Nanobody mutations against a HIT family protein

An arginine on one helix of the target, a HIT family protein from Candidatus Bathyarchaeota, meets the starting nanobody's CDR1, CDR3 and framework all at once. Every structure and binding effect described here is computed rather than measured.

Target sequence: MAEESCIFCRIAEKKASASIVYEDNVAMAFLDIHPLNEGHTLVIPKRHYAFIYEVPEEEVAHLYKLVKKVALAVKKSVKPGGITIAQQNERAAGQDIFHVHVHVIPRYEGQKLPRFEEVQEVGRARLDEVAKKLKQHI

Starting nanobody: EVQLQASGGGLVQPGGSLRLSCAASGIKFRLYTMSWYRQAPGKQREVVATIDSHGGTYYQDSVEGRFTISRDMAKNTVYLQMNSLKPEDTAVYFCNARPGGLWPGEYWGQGTQVTVSS

A model of the two together, with the target as the first chain:
Amino acid sequence: MAEESCIFCRIAEKKASASIVYEDNVAMAFLDIHPLNEGHTLVIPKRHYAFIYEVPEEEVAHLYKLVKKVALAVKKSVKPGGITIAQQNERAAGQDIFHVHVHVIPRYEGQKLPRFEEVQEVGRARLDEVAKKLKQHI
Amino acid sequence: EVQLQASGGGLVQPGGSLRLSCAASGIKFRLYTMSWYRQAPGKQREVVATIDSHGGTYYQDSVEGRFTISRDMAKNTVYLQMNSLKPEDTAVYFCNARPGGLWPGEYWGQGTQVTVSS
């Protein structure tokens, strides 16, 4: 069930903007607006499930097939040293938005990340260009 | 220096209401996910309600429909409106701030006692 206050539900219903990399009738992938690195992508089910435990098994399988496709596209597009794939469930595990989302994050050897307070939101135009690049490899 | 100043606790009868406030300073408030936790004597601290940086809310099942989390962006303050209070809601309540996504870091406020007793 979609939740009116959930930003990911709003994105899935096209009521909020996103730089979409891939979409089908059950899942979608789009760029994080506060990326750890360029190409940082979120993969979500379109239906609102707060935690992985609530997602039907077939949809979990479908979602992770998409996670794999996105990881490959990121690897080809930005040529990282490696890819982090992470998904958090419940507050104790660090979950911030209570709609299942899988992070696909390019990482580089020896990289030092900035403090969160120093992080800038990436503009829509730049995110759209990165999404276009990822689409070429999906 | 980051500070989270929680207030609004007290003693209330069953069925009563309280409003907790948590004023934040020293963070980019709009980018943080804010939560209320509670801890009863002898129990583990548990999350009660969360409001993410986009305004999305989540509630523990036992409080949904009775508690409302909200925020005032102008005052950098998160609230917990607690209605229809039950003795089981008795606990020290803490506010918490975490960055969005997988960014590390979190901050805790000092607790405020809520006691629901006849």

Numbering is sequential along each chain and follows no antibody scheme. The arginine is target Arg91. Elsewhere, the binder's CDR2 lies against target Ile7, Phe51, Ile97 and Phe98, while CDR1 and CDR3 share target Phe116. All mutations are in the binder.

The first candidate combines His54Phe in CDR2 with Arg98Met in CDR3. The model suggests that the pair raises affinity above that of the starting design. Binder His54 touches only target Ile7, whereas phenylalanine also reaches Ile33 and Ile97, a nonpolar patch suited to its ring. Binder Arg98 hydrogen-bonds to the backbone of target Arg91 but brings two positive charges together; neutral methionine rests against target Arg91, Gly94 and Asp96. Binder Trp103 loses a hydrogen bond to the target His34 backbone. Better packing, less repulsion or both could explain the gain, and the double mutant becomes the current lead.

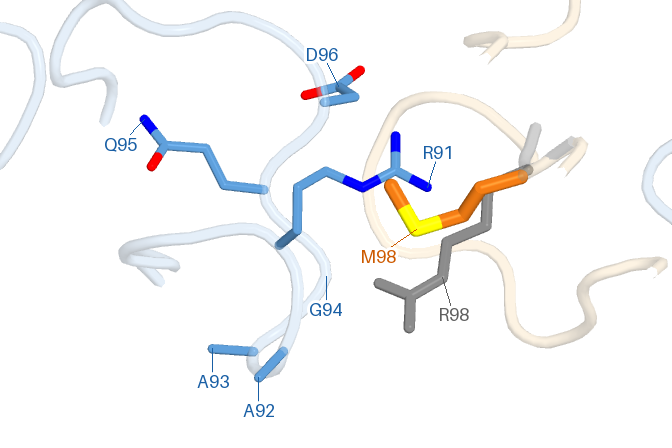
Arg98Met beside target Arg91, Gly94 and Asp96, with the old side chain gray, the new one orange and target residues blue. In every panel, a dashed line is a polar contact in that particular model; some don't hold up in repeat predictions, and the text doesn't count them.

The Phe54Met mutant, in CDR2, is expected to bind less avidly than the current lead. Methionine keeps target Ile7 but gives up Ile33 and Ile97, and binder Tyr58 loses target Phe51. New polar contacts, including a salt bridge from binder Arg30 to target Glu121, apparently do not compensate. Phenylalanine stays.

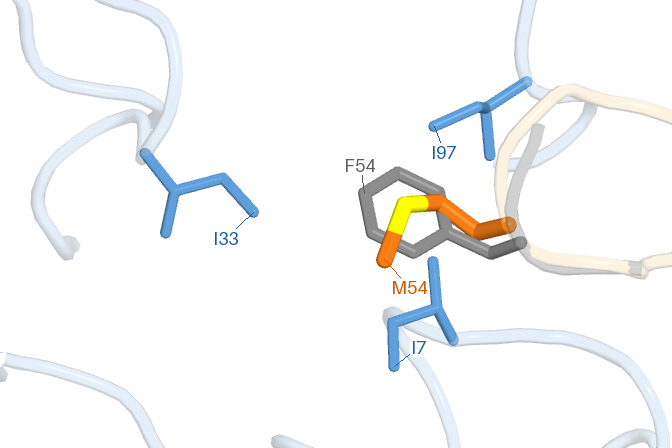
Phe54Met with target Ile7, Ile33 and Ile97.

Carrying Asp52Ser in CDR2, the binder is predicted to attach far less firmly. Aspartate sits against target Ile97, while the shorter serine only grazes Asp96 and Ile97. Lost packing may contribute, though it hardly explains so large a drop. The mutation is discarded.

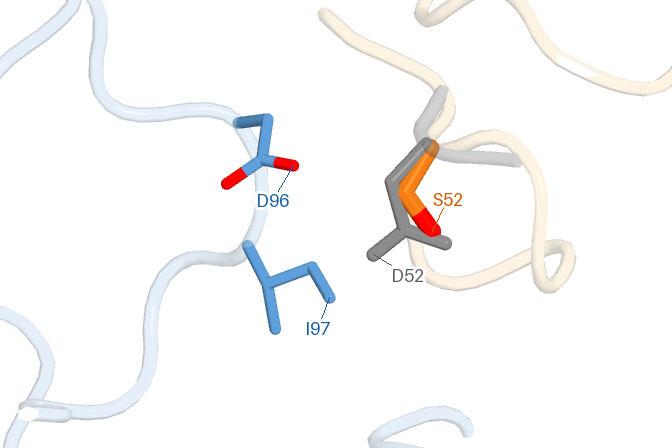
Asp52Ser with target Asp96 and Ile97.

The model suggests that Ser35Lys, in CDR1, leaves affinity much lower than before. Serine hydrogen-bonds to target Arg91; with lysine, the binder cannot be placed reliably on the target. A long, positive side chain plausibly crowds and repels that arginine. Serine is retained.

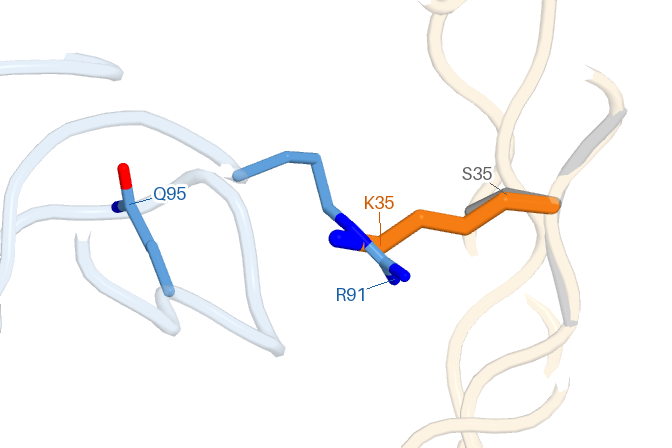
Ser35Lys laid onto the earlier design's pose, with target Arg91 and Gln95.

The Thr33Pro mutant, also in CDR1, is computed to bind more avidly than the current lead. Both residues lie against target Asp96, and the contact changes appear in CDR3. Binder Met98 leaves target Asp96 and gains a backbone hydrogen bond to Arg91. Binder Gly101 trades its backbone bond to target Asp96 for bonds to Gln88 and Gly94. Proline's rigid ring may help the neighbouring loop settle, and the mutation is carried forward.

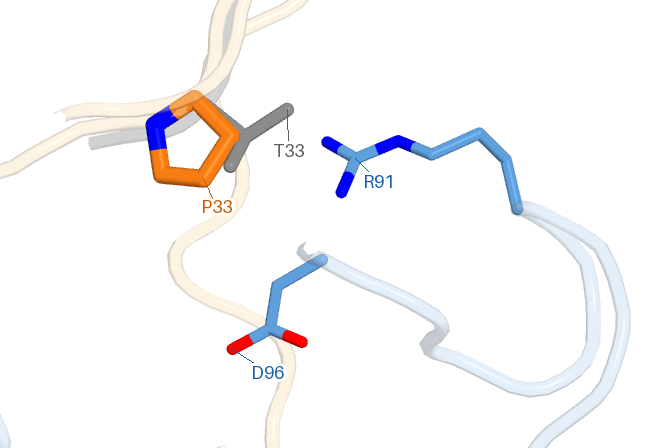
Thr33Pro with target Arg91 and Asp96.

With Lys28Asn in CDR1, the binder is expected to hold the target less firmly. Lysine donates a hydrogen bond to the backbone of target Glu117, whereas asparagine makes no lasting contact, probably because it lacks the reach. The lead keeps lysine.

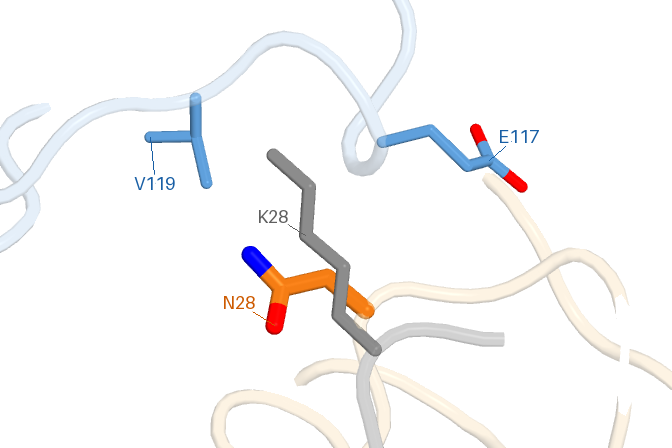
Lys28Asn with target Glu117 and Val119.

For Asp52Lys in CDR2, the model suggests far lower affinity. In place of aspartate's contact with target Ile97, there is no dependable bound arrangement to inspect. Since both a smaller neutral residue and a longer positive one fare badly, aspartate's particular shape or charge may matter, perhaps in organizing the loop. It remains in place.

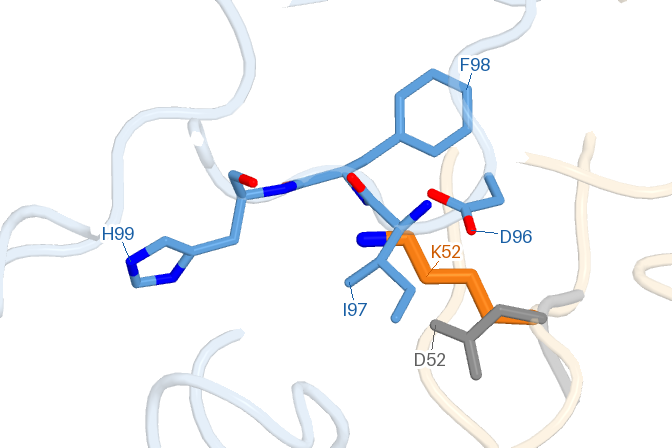
Asp52Lys laid onto the earlier design's pose, with target Asp96, Ile97, Phe98 and His99.

The Pro104Leu mutant, in CDR3, is predicted to bind more avidly than the current lead. Proline has no persistent contact, but leucine lies along target Leu113, Pro114 and Arg115, and its backbone hydrogen-bonds to those of target Pro114 and Phe116. Unlike proline, leucine has an amide hydrogen to donate, which likely enables this pairing. Binder Leu102 also gains target Thr84 and Leu113, and binder Lys28 bonds to the target Val119 backbone, although binder Gly101 loses its bond to target Gly94. This candidate becomes the current lead.

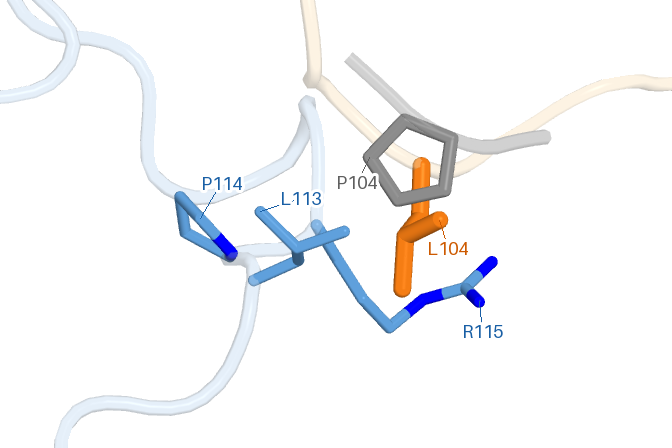
Pro104Leu with target Leu113, Pro114 and Arg115.

Carrying Tyr59Trp in CDR2, the binder is modelled as attaching with about equal firmness. Tyrosine has no stable partner on the target. The larger tryptophan reaches target Ala2, but a contact at a probably mobile chain end seems to add little. The lead is unchanged.

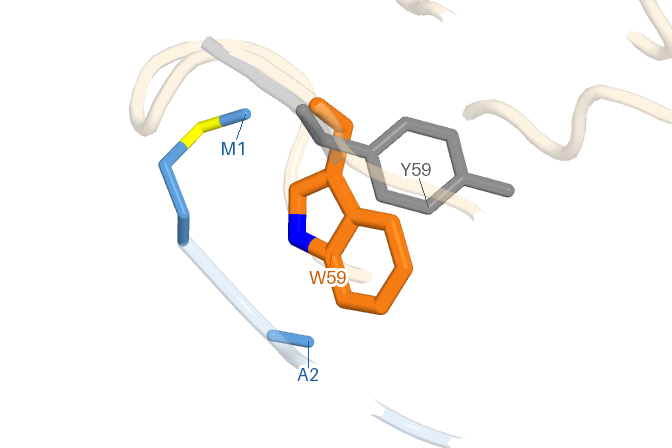
Tyr59Trp with target Met1 and Ala2.

The model suggests that Tyr32Lys, in CDR1, lowers affinity sharply. Tyrosine rests against target Phe116, and the lysine variant yields no trustworthy complex. A flexible, charged chain is presumably a poor substitute for one aromatic ring meeting another. Tyrosine stays.

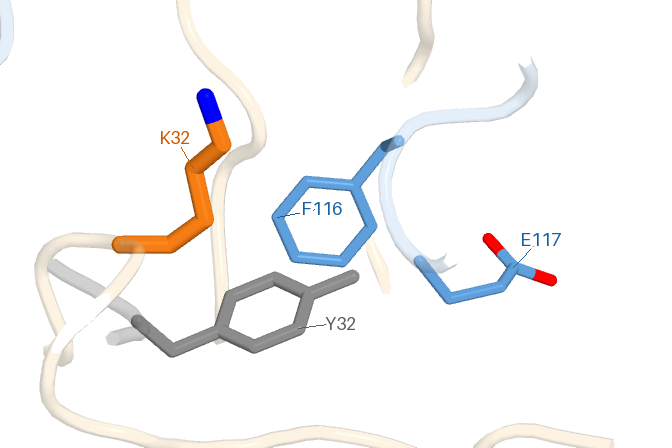
Tyr32Lys with target Phe116 and Glu117.

The Leu104Ile mutant, in CDR3, is expected to bind much as the current lead does. Isoleucine gives up packing against target Pro114 and Arg115 but keeps Leu113 and the backbone bonds to Pro114 and Phe116. This suggests that those shared contacts matter more than the exact side-chain shape. Leucine is retained.

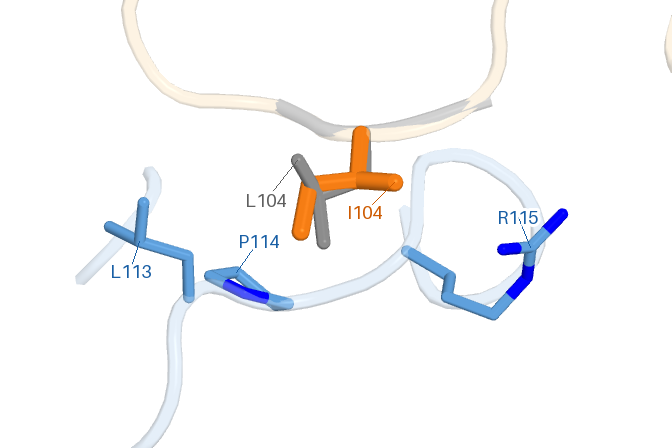
Leu104Ile with target Leu113, Pro114 and Arg115.

With Phe54Leu and Gly55Met together in CDR2, the binder is predicted to attach far less firmly. Leucine keeps target Ile7 but loses Ile33 and Ile97, while binder position 55 only brushes target Ser5 either way. Binder Leu102 also loses target Thr84 and Leu113, and new hydrogen bonds elsewhere do not make up the difference. The shrunken contact echoes Phe54Met, but replacing glycine could also strain the loop, so the cost cannot be assigned to either mutation. Neither is kept.

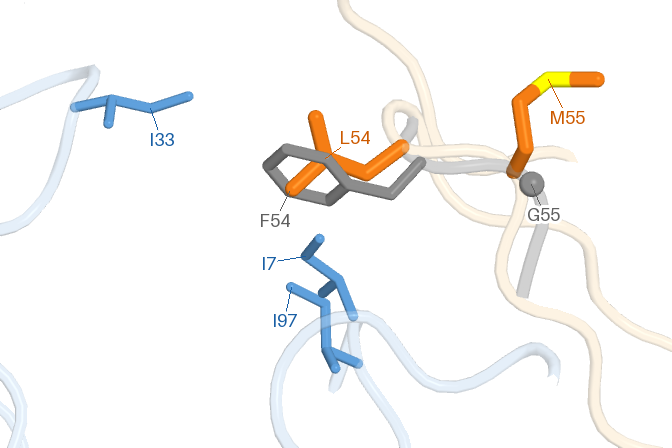
Phe54Leu and Gly55Met with target Ile7, Ile33 and Ile97.

According to the model, Tyr58Arg in CDR2 leaves affinity much lower than before. Both side chains touch target Phe51 and Phe98, so the local contacts do not explain the fall. A charged group may suit this aromatic surface poorly. Farther off, binder Met98 and Leu104 lose packing against target Gly94 and Pro114, respectively. The lead keeps tyrosine.

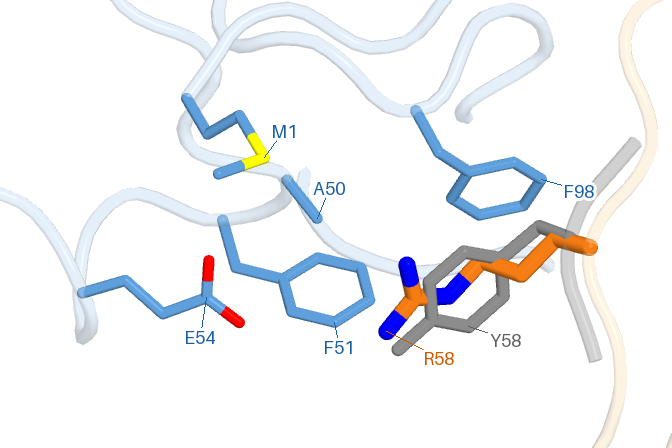
Tyr58Arg with target Ala50, Phe51, Glu54 and Phe98.

The Tyr59Lys mutant, in CDR2, is computed to bind about as avidly as the current lead. Neither residue engages the target consistently. Together with the tryptophan result, this points to a tolerant position at the rim of the interface. The mutation is not adopted.

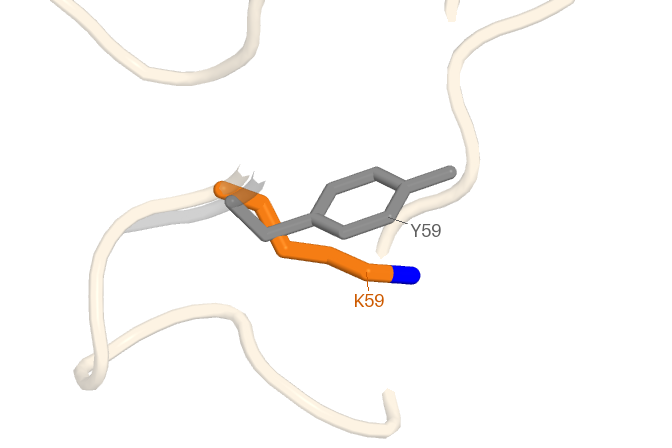
Tyr59Lys, with no target residue close enough to draw.

Carrying Trp103Leu in CDR3, the binder is expected to attach less firmly. Tryptophan spans target Leu36, Pro114, Arg115, Phe116 and Val119, and leucine retains all but Arg115. Binder Lys28 also loses its bonds to the backbone of target Glu117 and Val119, though binder Tyr32 gains one to that glutamate. The broad indole ring probably fills this largely nonpolar surface better, and tryptophan stays.

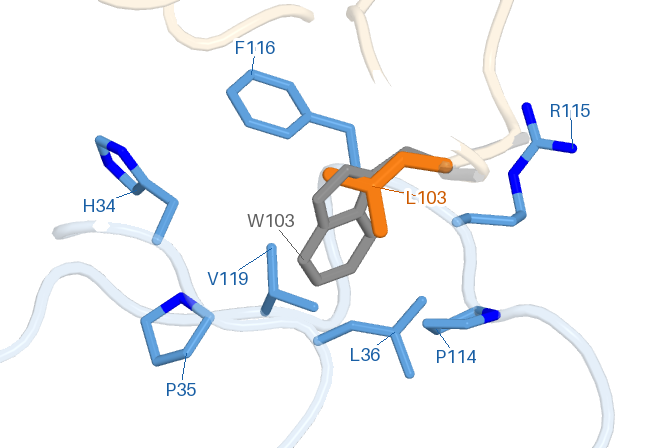
Trp103Leu with target Leu36, Pro114, Arg115, Phe116 and Val119.

The best design overall carries Thr33Pro, His54Phe, Arg98Met and Pro104Leu. It is predicted to bind far better than the starting nanobody, and its interface is modelled with confidence.

Final nanobody: EVQLQASGGGLVQPGGSLRLSCAASGIKFRLYPMSWYRQAPGKQREVVATIDSFGGTYYQDSVEGRFTISRDMAKNTVYLQMNSLKPEDTAVYFCNAMPGGLWLGEYWGQGTQVTVSS

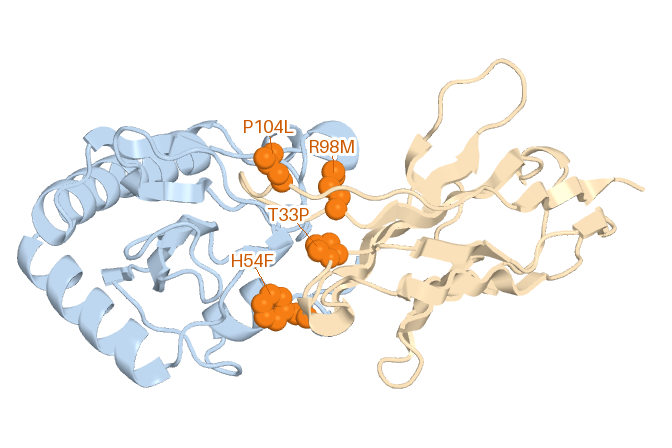
The whole final complex, with the target pale blue, the binder pale orange and side chains that differ from the start as orange spheres.

Against this target, the predictions favor aromatic side chains on the nonpolar patches: binder Phe54 across target Ile7, Ile33 and Ile97, binder Tyr58 against target Phe51 and Phe98, and binder Tyr32 and Trp103 around target Phe116. They favor leucine or isoleucine at binder position 104, pairing its backbone with target Pro114 and Phe116, and the long binder Lys28 reaching the backbone just beyond. Around target Arg91, the preferred binder residues are a small hydrogen-bonding Ser35, a rigid Pro33 and a neutral Met98, the last introduced only together with Phe54. Binder Asp52 is best preserved, while position 59 tolerates change. The predictions argue against adding positive charge beside target Arg91, placing proline at binder position 104, and exchanging the interface's aromatic rings for aliphatic or positively charged side chains.